The target is a CopY family transcriptional regulator from Lewinellaceae.

Target sequence: MEIPDPHQLSRRERQIMDLFFQHGELSAQAVQEQLPDAPGYATVRSLLRILEEKGHLSHSKSGRQFIYRPVAGVEKVKHQRLNHLLRTFFGGSISEAVAAFIQDPDNDLRPEELEELDKIIREARDK

Starting binder sequence: HNEEDEDLLEDDLKMIRELLQDTKKDIQNGMSEEDALKKAYKFFGDDKEVYEKFLRRYRRLNQ

The predicted pose of the binder on its target:
């Protein structure tokens, strides 16, 4: 199954999919509770139905409610979303993305995280 | 409680209750009954059974 293209989602639909990638499975009530500026419940139900029709979610019945989950695996979506982020905002450049992250004063890159990044880069060069 | 409530998913009951309130408000704000019900219908997708249960409740509240 092809990983769904997040560029084909509205902003609200993307927010919902992000919740599912963070939490795994959610009921419609849980989605409404966790969305910022959440719309009415019927609207949340309609958005979940649309996401199912587009192939991004599936559901099962748990007692008297539906439980929804993403169709695509989280790891495949992580790679797709990262590549999209790099293309959209950083010209396809990982170094620009890292620079932007480090320059943000709200981010804290501890010395052990810097050492791990250096190790990852060294290992990539040896491949 | 009535038989219709026993057969519905909690998700559907919550949606029906909200849409009954929204439909009443739309009509109070000047929307025709026909248009208000068509608007509500869009939220049920192809699930005509749940929409019919919404309509039965709507009709009881307006009698």
């Amino acid at each position: 199954m092809e990983i769904p293209d997040p560029h084909q989602l509205s902003r609200r639909e993307r927010q919902i999919m992000d919740l599912f990638f963070q939490h795994g499975e959610l009921s419609a009530q849980a989605v409404q509770e966790q969305l910022p500026d959440a719309p009415g419940y019927a609207t949340v139900r309609s958005l979940l139905r649309i996401l199912e029709e587009k192939g991004h979610l599936s559901h099962s019945k748990s007692g008297r409610q539906f439980i929804y989950r993403p169709v695509a695996g989280v790891e495949k979506v992580k790679h797709q979303r990262l590549n999209h982020l790099l293309r959209t905002f950083f010209g396809g450049s990982i170094s620009e993305a890292v620079a932007a992250f480090i320059q943000d004063p709200d981010n804290d890159l501890r010395p052990e995280e810097l050492e791990e990044l250096d190790k990852i880069i060294r290992e990539a060069r040896d491949k | 409680h009535n038989e219709e409530d026993e057969d519905l998913l909690e998700d559907d009951l919550k949606m029906i209750r909200e849409l009954l309130q929204d439909t009443k408000k739309d009509i109070q704000n000047g929307m025709s009954e026909e248009d208000a019900l068509k608007k509500a219908y869009k939220f049920f997708g192809d699930d005509k059974e749940v929409y019919e249960k919404f309509l039965r409740r709507y009709r009881r509240l307006n009698q």

All structures and binding outcomes described here come from computational prediction, and none has been measured.

## Mutant 1: D11N and F43E

Binder Asp11, in helix 2, hydrogen-bonds through its backbone to target Arg45 and lies against Arg45 and Gln65. Binder Phe43, in helix 3, rests on target Ala42 and Thr43. When D11N and F43E are modeled together, the complex is strongly destabilized, and no reliable binding pose emerges. Removing a negative charge near an arginine and placing one against a small nonpolar side chain could both be costly, but their effects cannot be separated here.

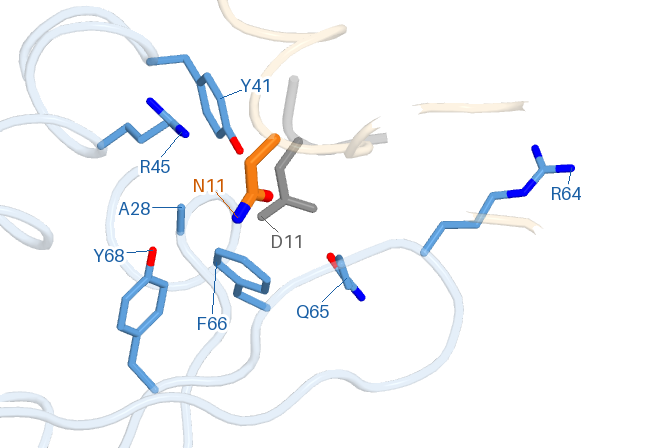
D11N near target Arg45, Gln65 and Phe66, with the old side chain in gray, the new one in orange and target residues in blue. Here and below, any dashes link polar atoms that lie close in one sampled model; the text counts only contacts that most of the models share.

## Mutant 2: L8M and E10W

Binder Leu8, in the loop before helix 2, only grazes target Arg64. Binder Glu10 lies against that arginine and shares a backbone-to-backbone hydrogen bond with it. Introduced into the starting binder, L8M and E10W give an improved predicted affinity, and this mutant becomes the best design so far. Trp10 keeps both contacts, the Met8 backbone bonds to Arg64, and binder Leu9 now reaches target Gln65. An aromatic ring may suit the flat guanidinium group and long aliphatic stem of arginine, although either swap could be responsible.

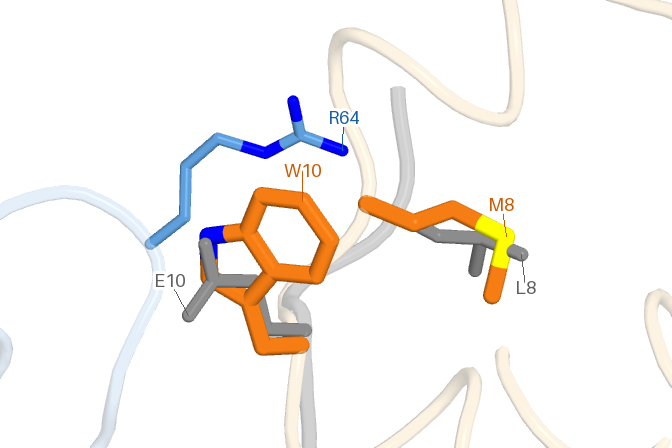
E10W and L8M beside target Arg64.

## Mutant 3: K14S and F44H

Binder Lys14, in helix 2, lies along target Tyr41, while binder Phe44, in helix 3, makes only marginal contact with target Arg49. Predicted binding after K14S and F44H is much weaker than for the best design so far. Ser14 still touches Tyr41, and the backbone of binder Asp11 gains a hydrogen bond to it, but His44 has no stable target contact. These modest changes do not explain so large a loss. Serine may cover the tyrosine less well, or Phe44 may help support the binder's fold.

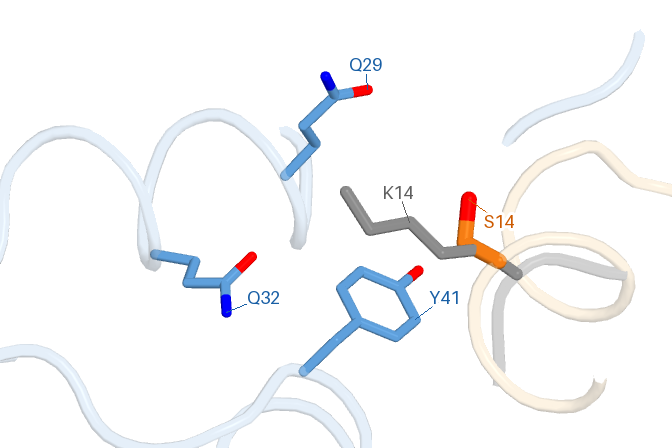
K14S with target Gln29, Gln32 and Tyr41.

## Mutant 4: L9A and M15E

Binder Leu9 sits in a loop against target Lys61, Arg64, Gln65 and Phe66. Binder Met15, in helix 2, contacts target Tyr41, Ala42 and Arg45. The modeled effect of L9A and M15E on binding is strongly negative, and the binder cannot be placed with confidence. Both swaps remove hydrophobic surface. Glutamate may also be expensive to desolvate against the tyrosine and alanine, even with an arginine nearby.

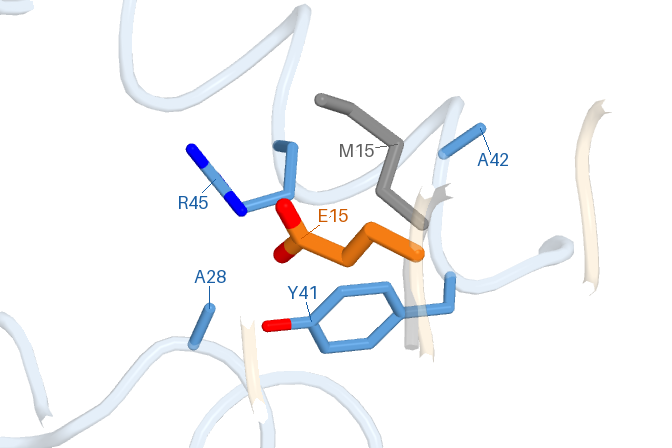
M15E, superimposed on the earlier design's pose, with target Tyr41, Ala42 and Arg45.

## Mutant 5: W10P and K14E

Binder Trp10 provides packing and a backbone hydrogen bond at target Arg64, and binder Lys14 contacts target Tyr41. W10P and K14E are predicted to make the binder far less potent than the best design so far. The pose is too uncertain to assign contacts. Proline lacks both the aromatic ring and a backbone amide hydrogen, while Glu14 adds negative charge to a helix already rich in it. Either could contribute.

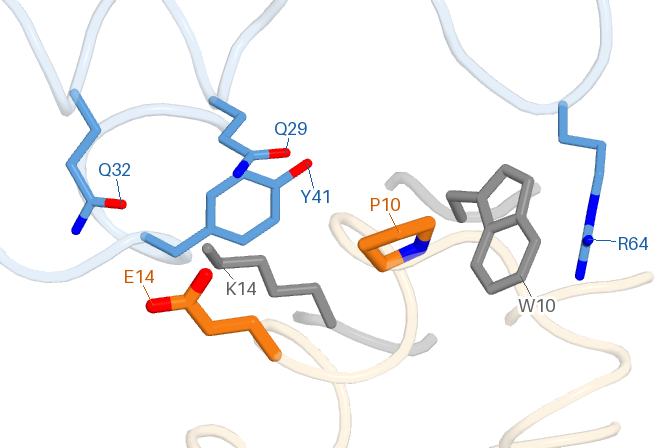
K14E and W10P with target Gln29, Tyr41 and Arg64.

## Mutant 6: L9E and G45E

Binder Leu9 occupies the site formed by target Lys61 and Arg64 through Phe66. Binder Gly45, in the loop after helix 3, just brushes target Arg49. With L9E and G45E, computed target engagement is greatly reduced. Glu9 forms a salt bridge with Lys61 but leaves Gln65, and Glu45 finds no lasting partner. Binder Asp11 and Asp46 gain contacts with target Phe66 and Arg49, respectively, while binder Phe43 loses target Thr43. The salt bridge is evidently insufficient, perhaps because exposed ion pairs gain little over hydration.

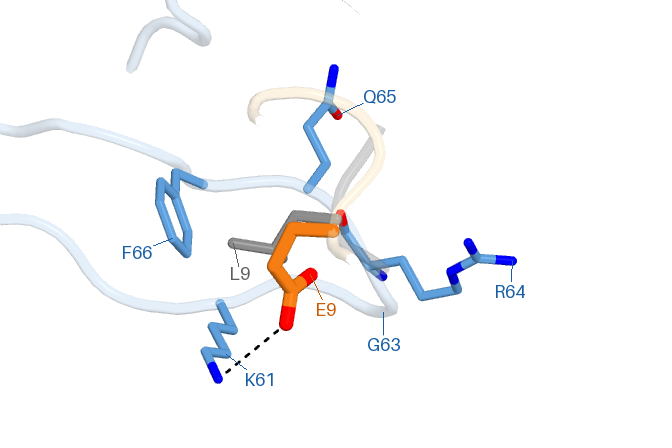
L9E with target Lys61, Arg64, Gln65 and Phe66.

## Mutant 7: K14H and M15W

Binder Lys14 and Met15 both contact target Tyr41, and Met15 also reaches target Ala42 and Arg45. Modeling K14H with M15W markedly destabilizes the complex and yields no trustworthy pose. A rigid indole may not fit the space that flexible methionine fills, which would make hydrophobicity alone insufficient at position 15. A contribution from His14 cannot be excluded.

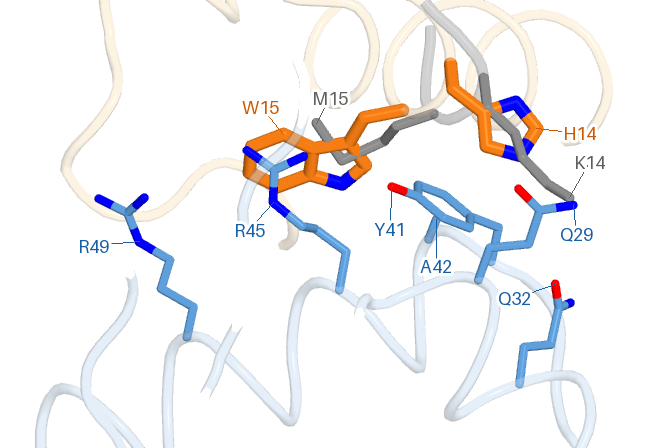
M15W and K14H with target Tyr41, Ala42 and Arg45.

## Mutant 8: L9P

This single swap replaces binder Leu9, which touches target Lys61, Arg64, Gln65 and Phe66. Introduced into the binder, L9P leaves the predicted affinity about the same, and the best design so far is retained. Pro9 contacts only Phe66, which binder Asp11 now touches as well. Much of the leucine's packing therefore seems dispensable, or is offset by proline stiffening the loop. This tolerance casts suspicion on M15E in mutant 4, though alanine need not behave like proline.

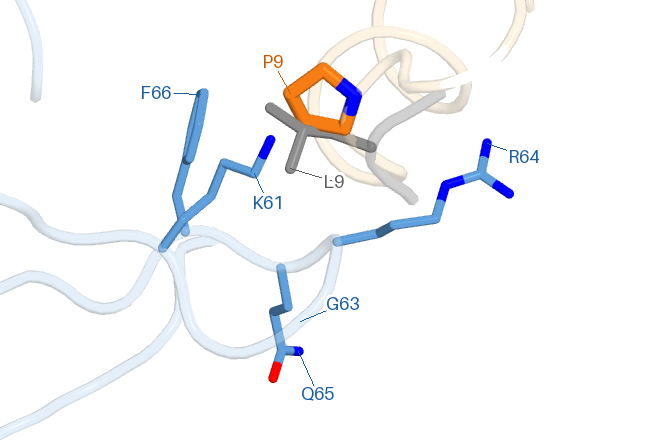
L9P with target Lys61, Arg64, Gln65 and Phe66.

## Mutant 9: E18Y and F43M

Binder Glu18, in helix 2, lies against target Gly40 and Tyr41 and hydrogen-bonds to the backbone of Tyr41 and Ala42. Binder Phe43 covers target Ala42 and Thr43. Binding after E18Y and F43M is predicted to be much weaker, with no dependable pose. Tyr41 and Ala42 begin a target helix, where free backbone amides favor a carboxylate cap that tyrosine probably cannot replace. Loss of the Phe43 ring may add to the penalty.

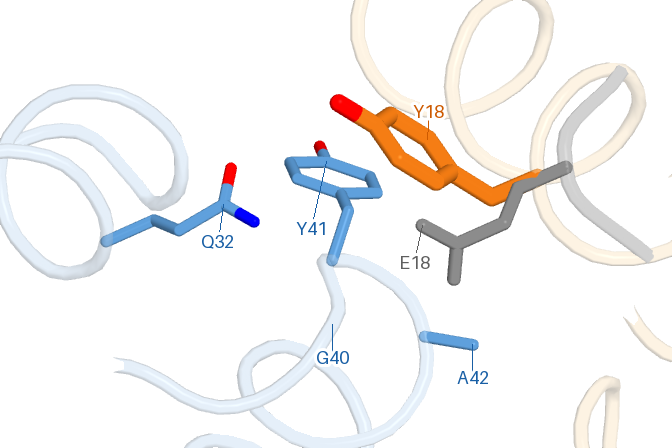
E18Y with target Gly40, Tyr41 and Ala42.

## Mutant 10: M8L and F43E

Binder Met8 bonds through its backbone to target Arg64, and binder Phe43 sits on target Ala42 and Thr43. The predicted effect of M8L and F43E is strongly negative. Leu8 preserves the bond to Arg64. Glu43 trades the packing for a hydrogen bond to target Ser46, and the backbone of binder Lys42 loses its bond to target Arg49. Because M8L merely restores the starting residue, F43E is the likelier cause, suggesting that this patch prefers nonpolar cover.

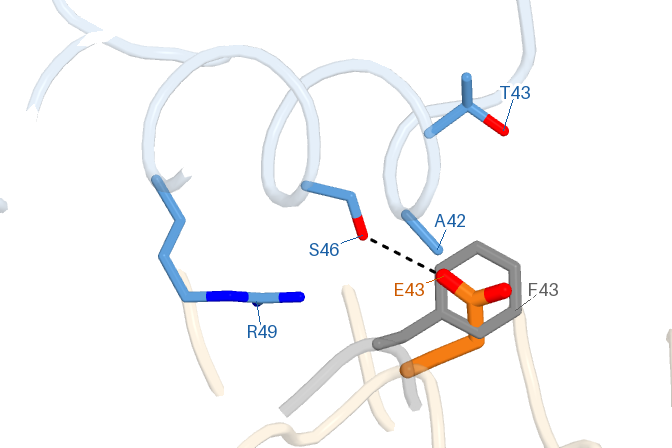
F43E with target Ala42, Thr43, Ser46 and Arg49.

## Mutant 11: E18R and L19M

Binder Glu18 bonds to the backbone of target Tyr41 and Ala42, and the adjacent binder Leu19 contacts Ala42. E18R and L19M are expected to leave the binder far less potent, and its placement on the target is unresolved. Arginine cannot accept hydrogen bonds from backbone amides, and its charge opposes the partial positive charge at the start of a helix. E18R is thus the more plausible cause, although the conservative L19M is not tested alone.

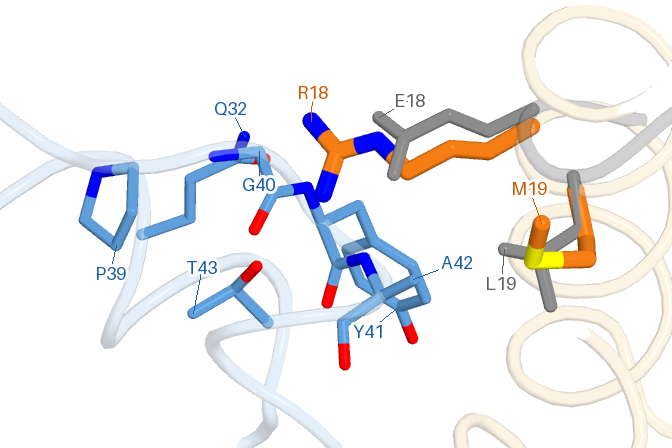
E18R and L19M, superimposed on the earlier design's pose, with target Gly40, Tyr41 and Ala42.

## Mutant 12: K14E and L19G

Binder Lys14 and Leu19, both in helix 2, touch target Tyr41 and Ala42, respectively. Modeled target engagement after K14E and L19G falls far below that of the best design so far, and no convincing pose is found. Glycine removes the side chain that meets Ala42 and tends to weaken helices. K14E also occurs in mutant 5, with a similar result, but neither pairing isolates it.

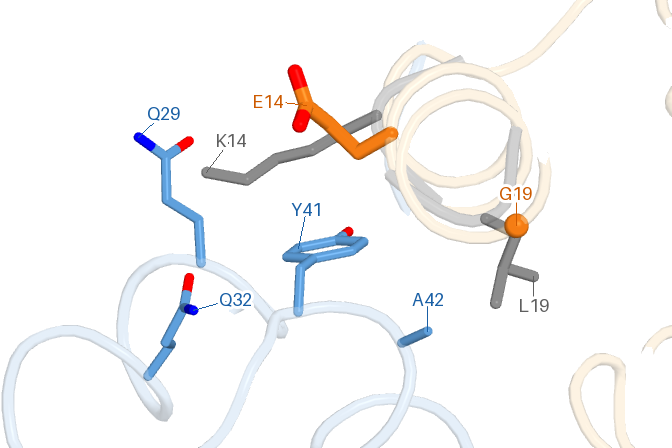
K14E and L19G with target Gln29, Tyr41 and Ala42.

## Mutant 13: W10P

Here the only swap is at binder Trp10, whose side chain and backbone both engage target Arg64. When W10P is modeled, the complex is destabilized. Pro10 still touches Arg64, but the backbone hydrogen bond disappears, as expected if it needs the amide hydrogen. Binder Asp5 also loses its backbone bond to Arg64, and binder Leu9 and Asp11 withdraw from target Gln65, suggesting that position 10 aligns this whole segment. The loss is smaller than in mutant 5, implying that K14E adds a penalty there.

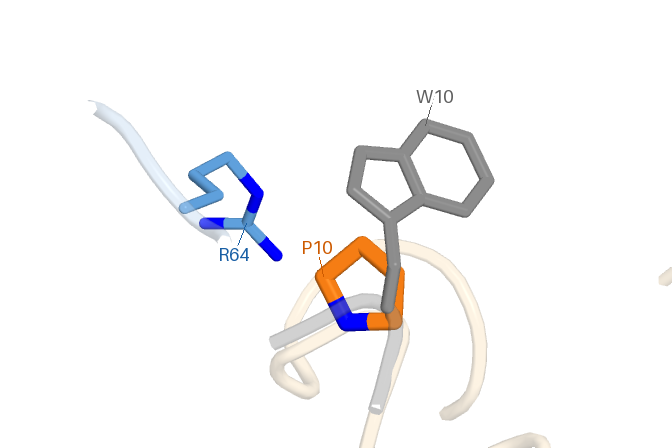
W10P beside target Arg64.

## Mutant 14: E6D and G45I

Binder Glu6, in helix 1, hydrogen-bonds through its backbone to target Arg64, and binder Gly45 lies at the edge of contact with target Arg49. Introduced together, E6D and G45I compromise the predicted affinity. Asp6 keeps the bond, and Ile45 still only skims Arg49. Binder Phe44 displaces Phe43 on target Ala42 and Thr43, and binder Lys42 loses its backbone bond to Arg49. The end of helix 3 appears to shift, possibly to accommodate isoleucine, though E6D may also matter.

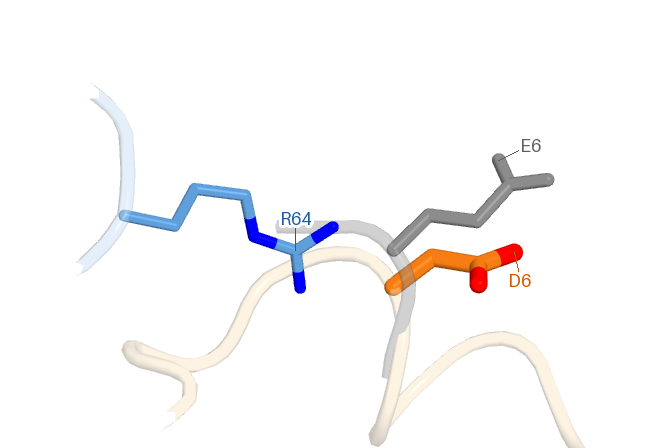
E6D beside target Arg64.

## Mutant 15: L9M and W10Y

Binder Leu9 contacts target Lys61, Arg64, Gln65 and Phe66, and binder Trp10 lies on Arg64 and bonds to its backbone. Predicted binding after L9M and W10Y is stronger, making this the best design so far. Met9 and Tyr10 retain all these contacts, and binder Asp11 adds packing against Phe66. The contacts change too little to explain the gain or assign it to one swap. A flexible methionine and a smaller aromatic ring may simply fit more closely.

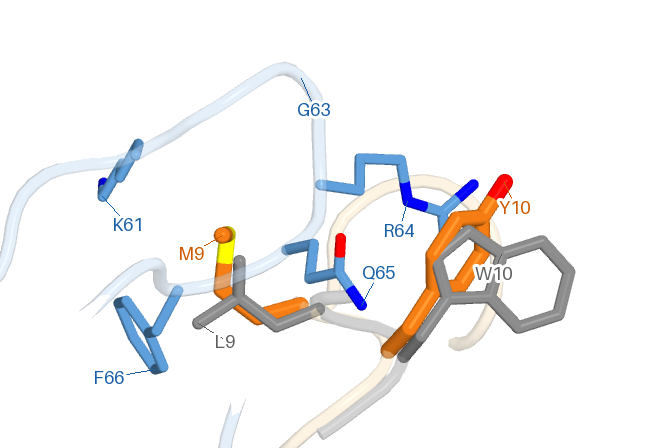
L9M and W10Y with target Lys61, Arg64, Gln65 and Phe66.

## Mutant 16: G45V

Binder Gly45 has no side chain and hardly reaches target Arg49. The computed effect of G45V on binding is positive, and the swap is carried forward. Val45 packs against target Ser46, Arg49 and Ile50 and bonds through its backbone to Arg49. The backbones of binder Phe43 and Phe44 gain bonds to Ser46 and Arg49, respectively, and binder Asp47 settles against Arg49, while binder Glu18 loses target Gly40. Valine probably fills a shallow nonpolar site and seats the loop. The isoleucine of mutant 14 may be too large, although it is tested in a different background.

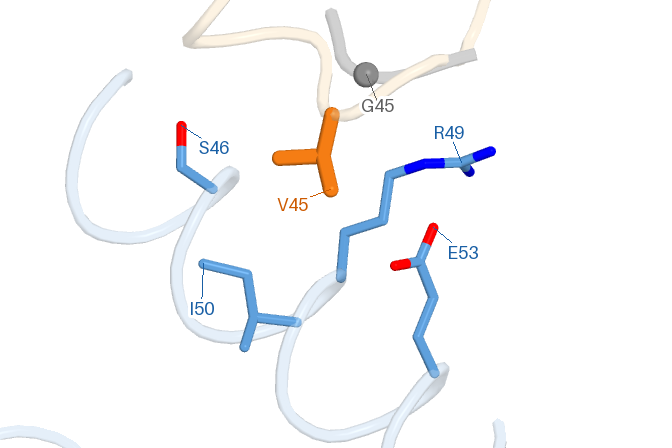
G45V with target Ser46, Arg49 and Ile50.

## Mutant 17: V45T

Binder Val45 rests on target Ser46, Arg49 and Ile50. V45T is predicted to make the binder less potent than the best design so far. Thr45 keeps Ser46 and Arg49 and hydrogen-bonds to the latter, and binder Glu18 regains target Gly40, but the Ile50 contact is lost. Since threonine has nearly the shape of valine, with a hydroxyl in place of one methyl, nonpolar contact with Ile50 probably matters.

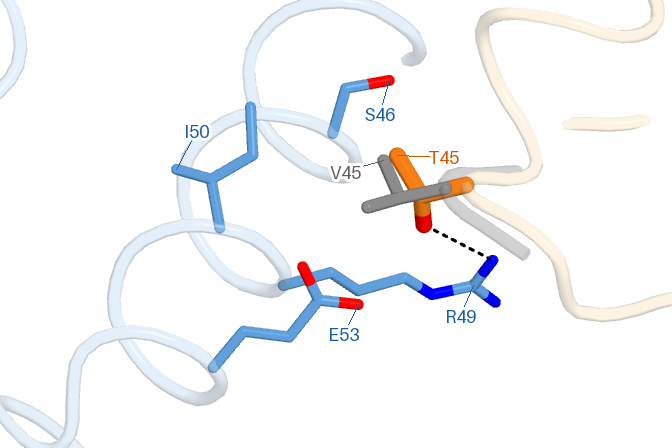
V45T with target Ser46, Arg49 and Ile50.

## Mutant 18: D11S

Binder Asp11 bonds through its backbone to target Arg45, lies against target Gln65 and Phe66, and hydrogen-bonds to the Phe66 backbone. With D11S, predicted target engagement is reduced. Ser11 bonds to Arg45 through its side chain and to target Tyr41 through its backbone, but loses Gln65 and Phe66. The longer, charged aspartate seems better able to link the target's helix and strand.

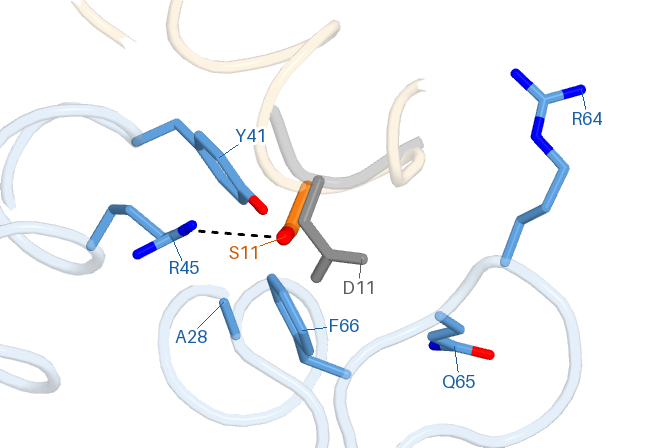
D11S with target Tyr41, Arg45, Gln65 and Phe66.

## Final design and target preferences

The best design overall is mutant 16, which carries L8M, L9M, E10Y and G45V. It is predicted to bind far better than the starting binder, and its interface is modeled with confidence.

Final binder sequence: HNEEDEDMMYDDLKMIRELLQDTKKDIQNGMSEEDALKKAYKFFVDDKEVYEKFLRRYRRLNQ

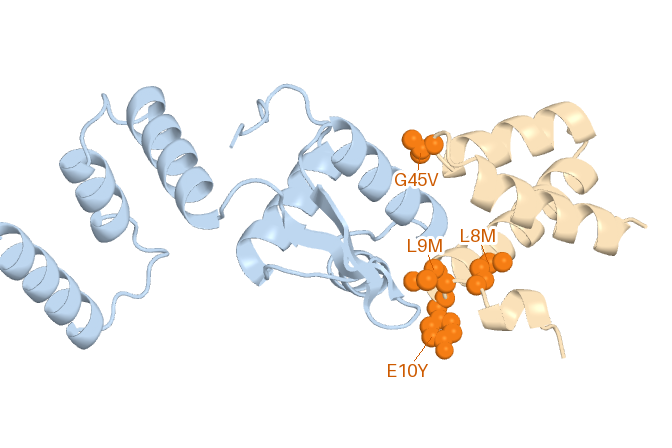
The final complex, with the target in pale blue, the binder in pale orange and side chains that differ from the start as orange spheres.

Along target Arg64 to Phe66, the predictions favor an aromatic residue with a free backbone amide at binder position 10 and aspartate at 11. Position 9 is more tolerant, carrying methionine in the best design and accepting proline in place of leucine. Around target Tyr41, Ala42, Thr43 and Arg45, they favor keeping binder Lys14, the nonpolar Met15, Leu19 and Phe43, and the helix-capping Glu18, although these positions are changed only in paired swaps. Binder Asp12 forms a salt bridge with target Arg45 but is never varied. At target Ser46, Arg49 and Ile50, a compact nonpolar valine is preferred at binder position 45, with binder Asp47 pairing with Arg49.

The predictions argue against proline at binder position 10, serine at 11 and threonine at 45. Less directly, they disfavor glutamate at 9, 14, 15, 43 or 45, tryptophan at 15, glycine at 19 and loss of the carboxylate at 18. Although the site is rich in arginine, the modeled gains come from nonpolar fit and backbone hydrogen bonds, and no mutant that adds an acidic residue improves predicted binding.